User: A phenylalanine in a loop of the target lies against a small helical binder. The target is a heme-binding protein from a Chloroflexota bacterium, possibly a single domain of it.

Target sequence: MPELNLQTADTLTAAAFDYARQHNLAISVAVLDAGGNAVRISRMDGCNFLSPDIARGKAFGAVAWKLPSAELNKRFTSPGAASGMVGISGQRLVPVQGALPIWSEGRCVGSIGVSGARSDEDEDVARAAIRAAGFAESAE

Starting minibinder: MSEDELEEVRLGNAQLLGRVIDHANRHPVDAREVIAILEALWAGDAETFRRLYRRFKRKYIDQ

Folding the sequences together gives this model.
């Protein structure tokens, strides 16, 4: 699979939206490249207007740490810990479940973040998109 | 100390933020209140974050 480019991000987004529609979810999707740069950010009609930015903040954590954002949620257990990570990264980190790193041939090529439903449902959408687009959720 | 206060002591701000976002995604809320909570988190202002979280919980979650 090539580098994460706009065409790939469109495929991931379409798969995420197909899954969301099948499950009656209204969500926003953010696809970032390996450098944490936004490639595509999209909001379904009727989705909360905050959710695109939240999805991006979740996706940033996932690609920065190469971990599900659910794992970052567990790591930020003390007061103030999330703010320290924001200061180090220079980005608006949202350490909440709903984003996954995207792996291809043992490399993290980017991330996908989702917001608009429950955080576990958001992660299910992200996972479905990765699988449908032919990527992996882990280095294997 | 109430059960809610004990829970807040045990949970990190990221877990509490997750509850705010989950609720806001499923129920109508004033988006400016969610933004203020996020801004307090990013500023490292734990006192303000916890105060705003408790207000949000009382207003939207406990109702």
């Amino acid at each position: 699979m090539p580098e994460l480019n706009l065409q790939t991000a469109d495929t991931l987004t379409a798969a995420a939206f197909d899954y969301a529609r099948q499950h009656n979810l209204a969500i926003s999707v953010a696809v970032l490249d390996a450098g944490g740069n936004a490639v595509r950010i999209s909001r379904m009609d009727g989705c909360n207007f905050l959710s695109p930015d939240i999805a991006r903040g979740k996706a940033f954590g996932a690609v920065a740490w190469k971990l599900p954002s659910a794992e970052l949620n567990k790591r930020f257990t003390s007061p103030g810990a999330a703010s320290g990570m924001v200061g180090i990264s220079g980005q608006r980190l949202v350490p909440v479940q709903g984003a996954l790193p995207i792996w291809s041939e043992g490399r993290c090529v980017g991330s996908i973040g989702v917001s608009g439903a429950r955080s576990d449902e958001d992660e299910d959408v992200a996972r479905a998109a990765i699988r449908a687009a032919g990527f992996a959720e882990s280095a294997e | 100390m109430s059960e809610d206060e004990l829970e807040e002591v045990r949970l990190g701000n990221a877990q509490l933020l997750g509850r705010v976002i989950d609720h806001a995604n499923r129920h109508p809320v004033d988006a400016r209140e969610v933004i203020a909570i996020l801004e307090a988190l990013w500023a490292g202002d734990a006192e303000t974050f916890r105060r705003l979280y408790r207000r949000f919980k009382r207003k939207y979650i406990d109702q």

How do they meet?

Advisor: Mainly through the binder's second and third helices. The third rests on that phenylalanine, target Phe49, and on target Leu50, Ala82 and Arg92. The second runs past target Asn73, Val96 and Ile54 and the stretch from Ser115 to Ser119. All structures and changes in binding described here are computed, and none is measured.

User: What does Asn25Gln do in the binder's second helix?

Advisor: It ranks far lower. Binder Asn25 hydrogen-bonds to target Ser115 and the backbone of Ala117, and lies against Gly116. Glutamine carries the same amide one carbon farther out, which may upset that fit, but the variant has no reliable modelled pose to show how.

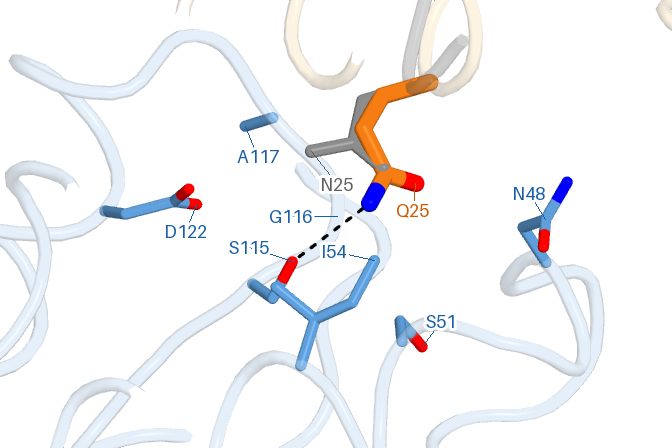
Binder change Asn25Gln near target Ser115, Gly116 and Ala117, with the old side chain gray, the new one orange and target residues blue. Only one of the repeated predictions is pictured each time, with dashes for its possible hydrogen bonds; a bond that most other predictions lack is treated as absent in the text.

User: What about Arg26Met+Leu41Phe?

Advisor: Predicted binding is greatly improved, and this becomes the parent sequence. In the second helix, binder Arg26 only grazes target Arg118, whereas methionine lies against it and removes a possible repulsion between positive charges. In the third, binder Phe41 keeps the leucine's contact with target Ala82 and also reaches Pro95, a good nonpolar partner for a ring. Binder Gln15 loses its hydrogen bond to the target Asn73 backbone. Either change, or both, could account for the gain.

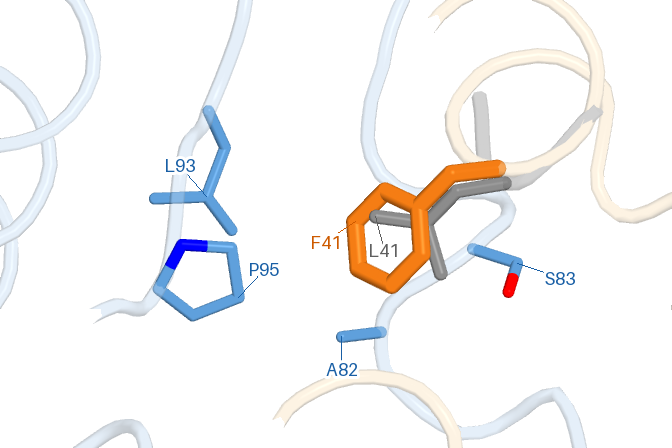
Binder change Leu41Phe beside target Ala82 and Pro95.

User: How does Ile21Leu+Phe41Ile compare with that parent?

Advisor: The pair is predicted to be very damaging. Leucine at binder position 21 still meets target Ile54, but Ile41 gives up target Ala82 and Pro95 and merely brushes Ser83. Binder Leu38 gains contact with target Ile54, while binder Asn25 loses its bond to target Ser115 and binder Ala31 leaves target Leu50. Losing the ring is a plausible cause, though the two changes are not separated.

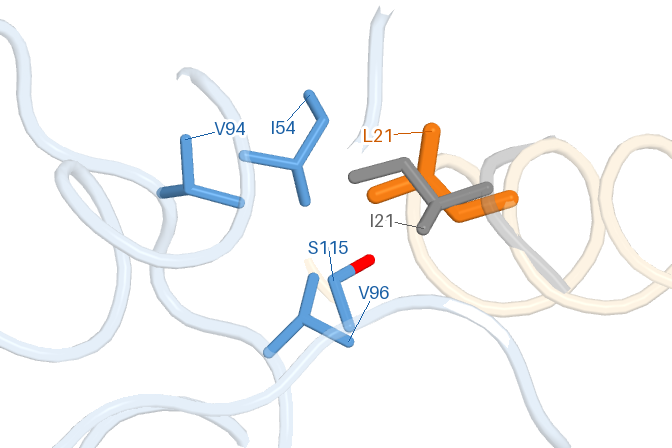
Binder change Ile21Leu near target Ile54, Val94 and Val96.

User: And Gln15Glu+Trp42Glu?

Advisor: This variant ranks far below the parent. Binder position 15 hardly meets target Asn73 with either side chain. In the third helix, binder Trp42 lies against target Arg92 and hydrogen-bonds to the Leu93 backbone. Glutamate forms a salt bridge with that arginine but loses the backbone bond, possibly a poor trade.

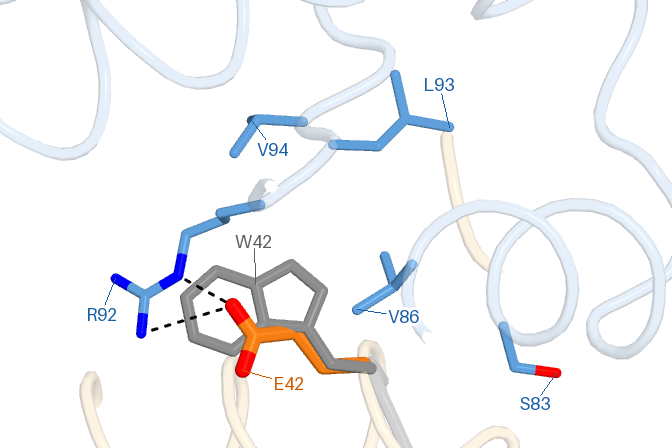
Binder change Trp42Glu beside target Arg92 and Leu93.

User: What happens with Phe41Asn?

Advisor: Predicted binding is reduced. Binder Asn41 only skims target Ala82 and Ser83, where phenylalanine covers Ala82 and Pro95. Binder Gln15 regains its bond to the target Asn73 backbone, but a small polar amide seems unable to replace the ring on this nonpolar patch.

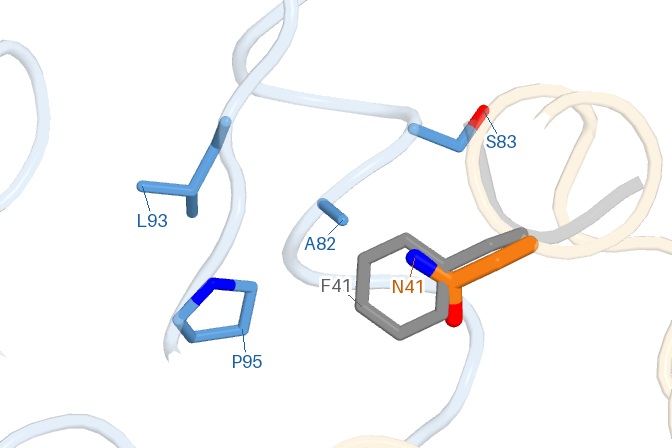
Binder change Phe41Asn near target Ala82, Ser83 and Pro95.

User: How does Ala14Gly+Phe41Leu fare?

Advisor: It ranks much lower. In the second helix, glycine keeps binder Ala14's backbone hydrogen bond to target Asn73, but lacks the methyl group that touches target Phe76 and Pro95. Binder Leu41 reaches target Pro95 but not Ala82. Both changes thin the packing around the same proline, and glycine also tends to destabilize helices, so either could contribute.

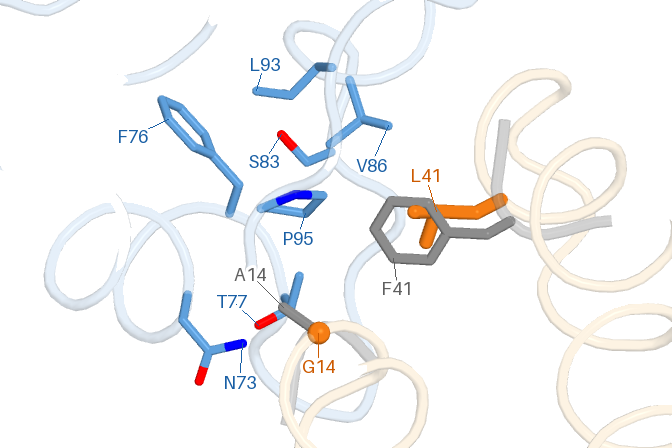
Binder changes Ala14Gly+Phe41Leu near target Asn73, Phe76 and Pro95.

User: What about Gln15Arg+Asn25Tyr?

Advisor: Predicted binding is sharply reduced. In the parent, binder Gln15 has little contact with the target, while binder Asn25 hydrogen-bonds to target Asn48, Ser51, Ser115 and the Ala117 backbone. A bulky tyrosine probably cannot fit that polar niche. The variant's placement is too uncertain to confirm this or to reveal the arginine's part.

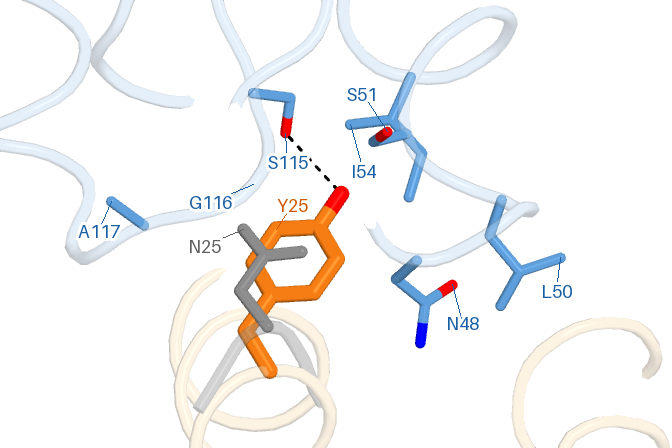
Binder change Asn25Tyr near target Asn48, Ser51, Ser115 and Ala117.

User: What does Gly18Pro do in the second helix?

Advisor: It is predicted to be tolerated, ranking about level with the parent, which is kept. Proline rests on target Val96, which binder Gly18 scarcely reaches. Binder Gln15 also bonds to the backbones of target Asn73 and Phe76, and binder Asp22 meets target Arg118. The added contacts bring no clear gain, perhaps because proline strains the helix.

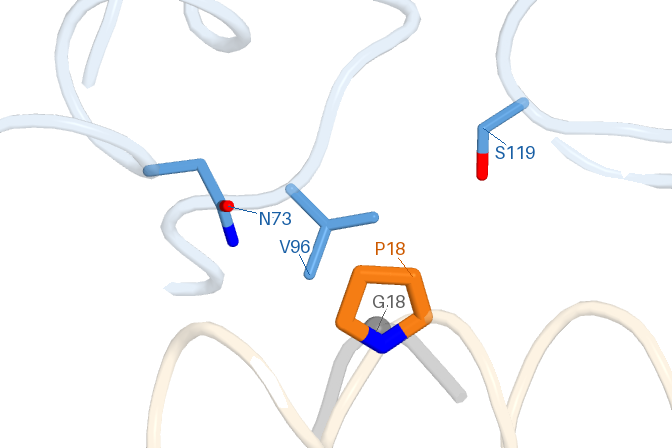
Binder change Gly18Pro near target Val96.

User: How does Asn25Gln behave in the parent carrying Met26 and Phe41?

Advisor: It ranks lower here too, though by less. Binder Gln25 hydrogen-bonds to target Ser115 and the backbones of Gly116 and Ala117, but loses the asparagine's bonds to target Asn48 and Ser51. Binder Ala31 also slips off target Leu50. The niche appears to suit the shorter amide.

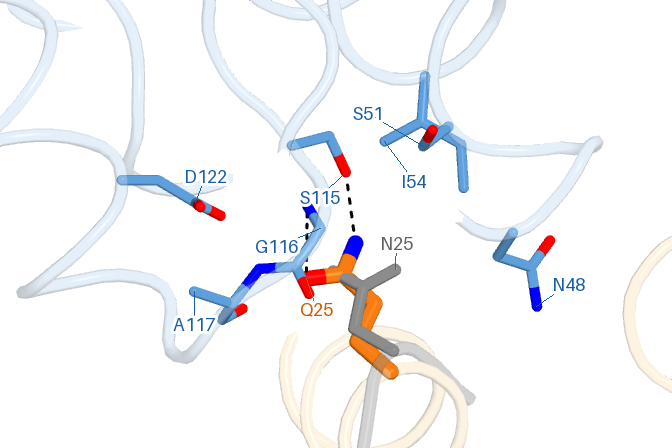
Binder change Asn25Gln among target Asn48, Ser51, Ser115, Gly116 and Ala117.

User: And Trp42Glu by itself?

Advisor: Alone, it is predicted to be severely damaging. Binder Glu42 touches target Val86 and forms the salt bridge with Arg92, again without the bond to the Leu93 backbone. Tryptophan's broad ring and hydrogen-bond donor seem to be worth more than a charge pair. This change could explain the earlier drop without any help from Gln15Glu.

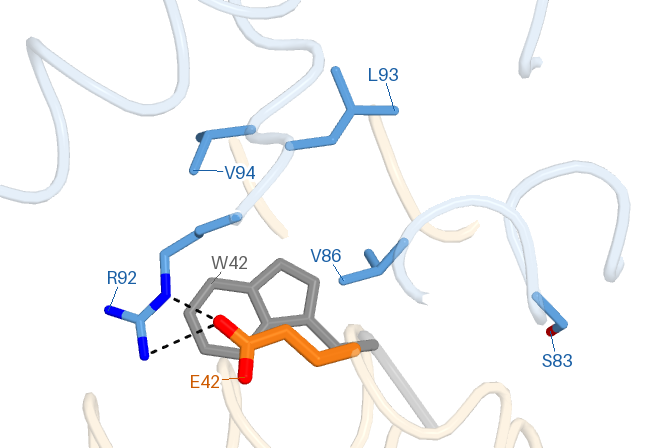
Binder change Trp42Glu near target Val86, Arg92 and Leu93.

User: What comes of Leu11Ala+Leu17Tyr?

Advisor: The variant ranks far lower. Binder Leu11 sits in a loop with no lasting target contact, while Leu17, in the second helix, lies on target Val96. Tyrosine may be too large there, but no dependable pose emerges, and an effect of the alanine cannot be excluded.

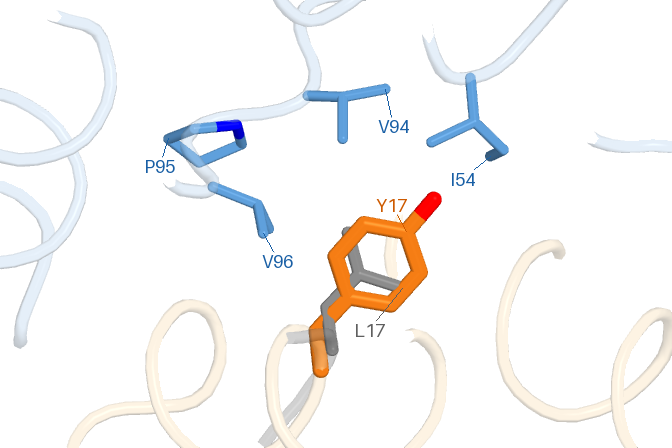
Binder change Leu17Tyr near target Ile54, Pro95 and Val96.

User: What about Ala31Leu in the third helix?

Advisor: It is predicted to be advantageous and joins the parent sequence. Binder Ala31 already touches target Phe49 and Leu50, and leucine keeps both while extending to Asn48. Binder Gln15 also recovers its bond to the target Asn73 backbone. The larger nonpolar side chain probably covers this hydrophobic patch more fully.

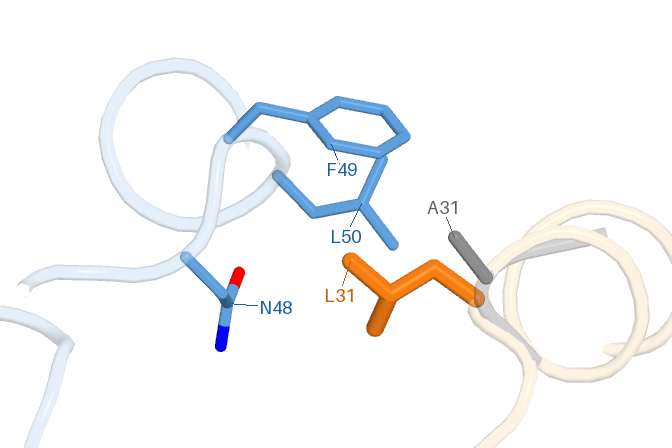
Binder change Ala31Leu against target Asn48, Phe49 and Leu50.

User: How does Leu11Met compare with that parent?

Advisor: Predicted binding is essentially unchanged, so the parent stays. Methionine just brushes target Thr77, where binder Leu11 has no consistent contact. This loop position seems too peripheral for a similar side chain to matter.

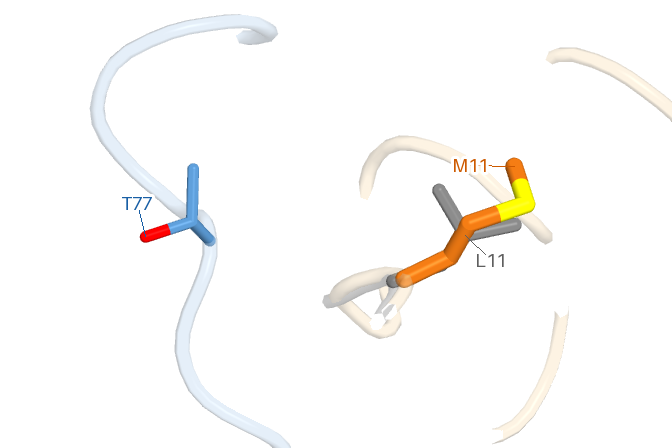
Binder change Leu11Met near target Thr77.

User: And Phe41Arg?

Advisor: It ranks lower. Binder Arg41 keeps contact with target Pro95, meets Ser83 and hydrogen-bonds to the Ala81 backbone, but loses the ring's contact with Ala82. As with asparagine, a polar group seems a poorer match than phenylalanine, even when it finds a partner.

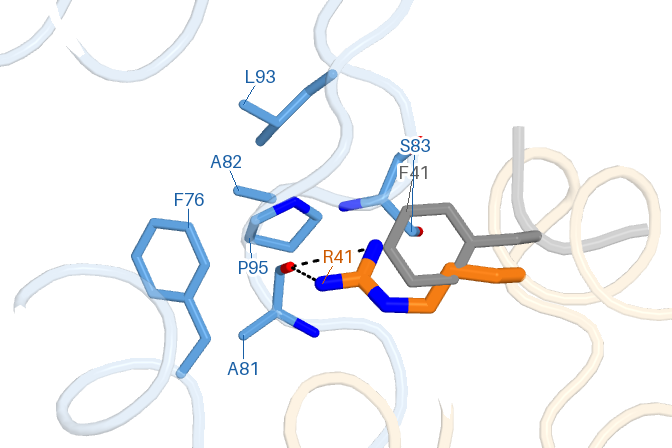
Binder change Phe41Arg near target Ala81, Ala82, Ser83 and Pro95.

User: What does Ala14Leu do?

Advisor: The change is predicted to be damaging. Binder Leu14 keeps the backbone bond to target Asn73 and the contacts with Phe76 and Pro95, and now presses on Asn73 too. Binder Trp42 gains contact with target Val86, while binder Gln15 loses its bond to target Asn73. The contacts give no clear cause, though leucine may crowd a space that suits a methyl group.

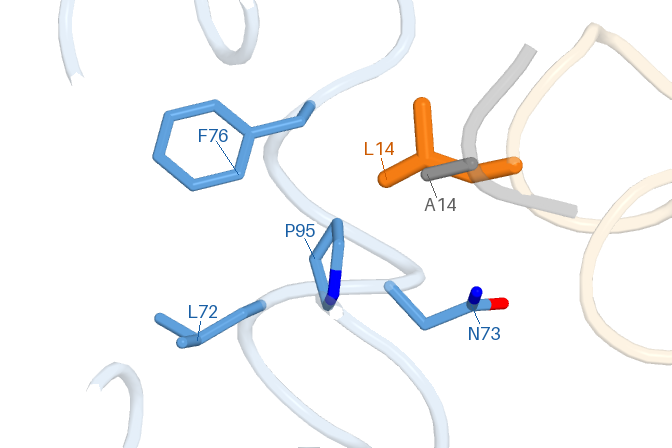
Binder change Ala14Leu beside target Asn73, Phe76 and Pro95.

User: What about Gln15Phe+Val34Ile?

Advisor: Predicted binding is reduced. Phenylalanine cannot make binder Gln15's side-chain hydrogen bond to the target Asn73 backbone, and binder Ala14 loses contact with target Pro95. In the third helix, binder Ile34 rests on target Leu50 as valine does. The visible losses lie near position 15, but neither change can be singled out.

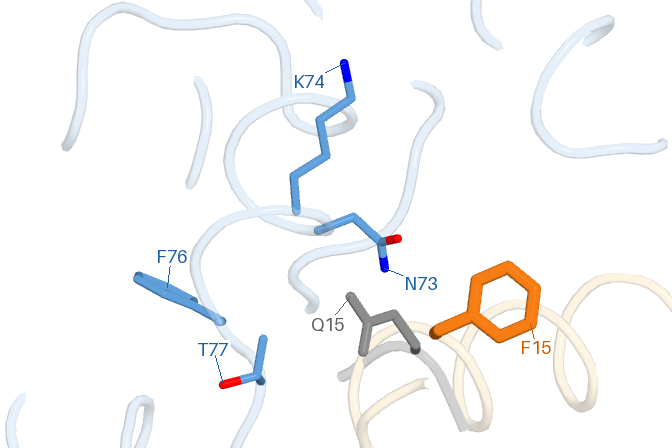
Binder change Gln15Phe near target Asn73 and Phe76.

User: And Ala24Val+Arg50Pro?

Advisor: This pair ranks below the parent. Binder position 24, in the second helix, only grazes target Asn48 before and after, and position 50, in the fourth, stays clear of the target. Binder Ile21 even gains contact with target Val96, so the interface does not explain the drop. Proline may disturb the fourth helix, and valine also favors helices less than alanine does.

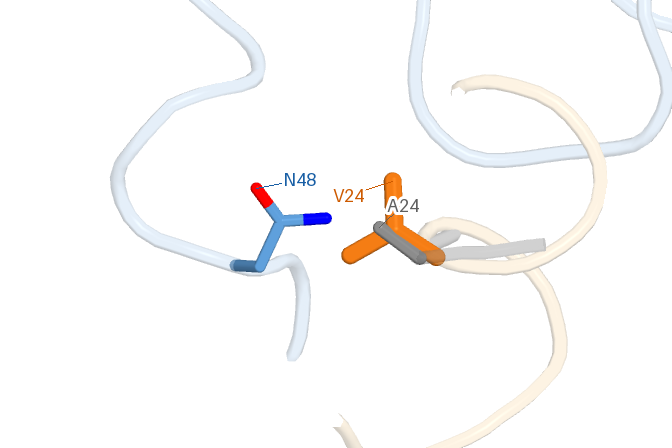
Binder change Ala24Val near target Asn48.

User: Which design ranks highest overall?

Advisor: The one carrying Arg26Met+Ala31Leu+Leu41Phe. It ranks far above the start, and its interface is predicted with confidence.

Final sequence: MSEDELEEVRLGNAQLLGRVIDHANMHPVDLREVIAILEAFWAGDAETFRRLYRRFKRKYIDQ

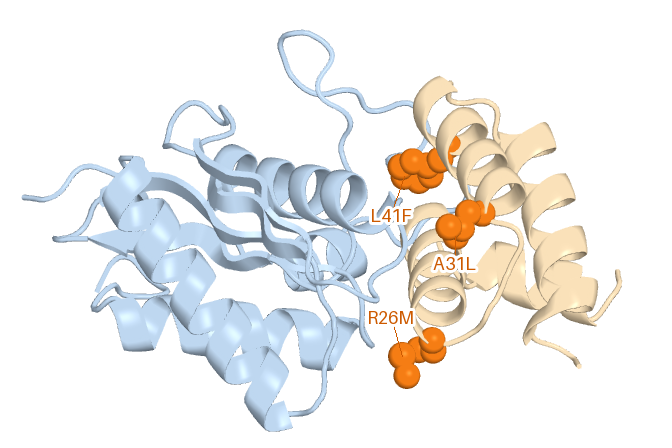
The final complex, with the target pale blue, the binder pale orange and the changed side chains at positions 26, 31 and 41 as orange spheres.

User: What does this target want from a binder?

Advisor: The predictions favor nonpolar coverage around closely fitted hydrogen bonds. In the binder's third helix, that means leucine at 31 against target Phe49 and Leu50, phenylalanine at 41 across target Ala82 and Pro95, and tryptophan at 42 lying on target Arg92 and bonding to the Leu93 backbone.

In the second helix, they favor the short amide of Asn25 beside target Ser115 and Ala117, and a small alanine at 14 against target Phe76 and Pro95. Binder Leu17 and Ile21 cover target Val96 and Ile54, and binder Met26 lies on target Arg118, though these positions are only changed in pairs. Binder Asp22 bonds to target Ser119, but its importance is untested.

The predictions argue against lengthening binder Asn25, enlarging Ala14 to leucine, putting polar side chains at 41 or trading Trp42 for a salt bridge. Proline in the fourth helix also calls for caution. Extra contacts alone are no guarantee: the predictions favor side chains whose size and chemistry match the patch they cover.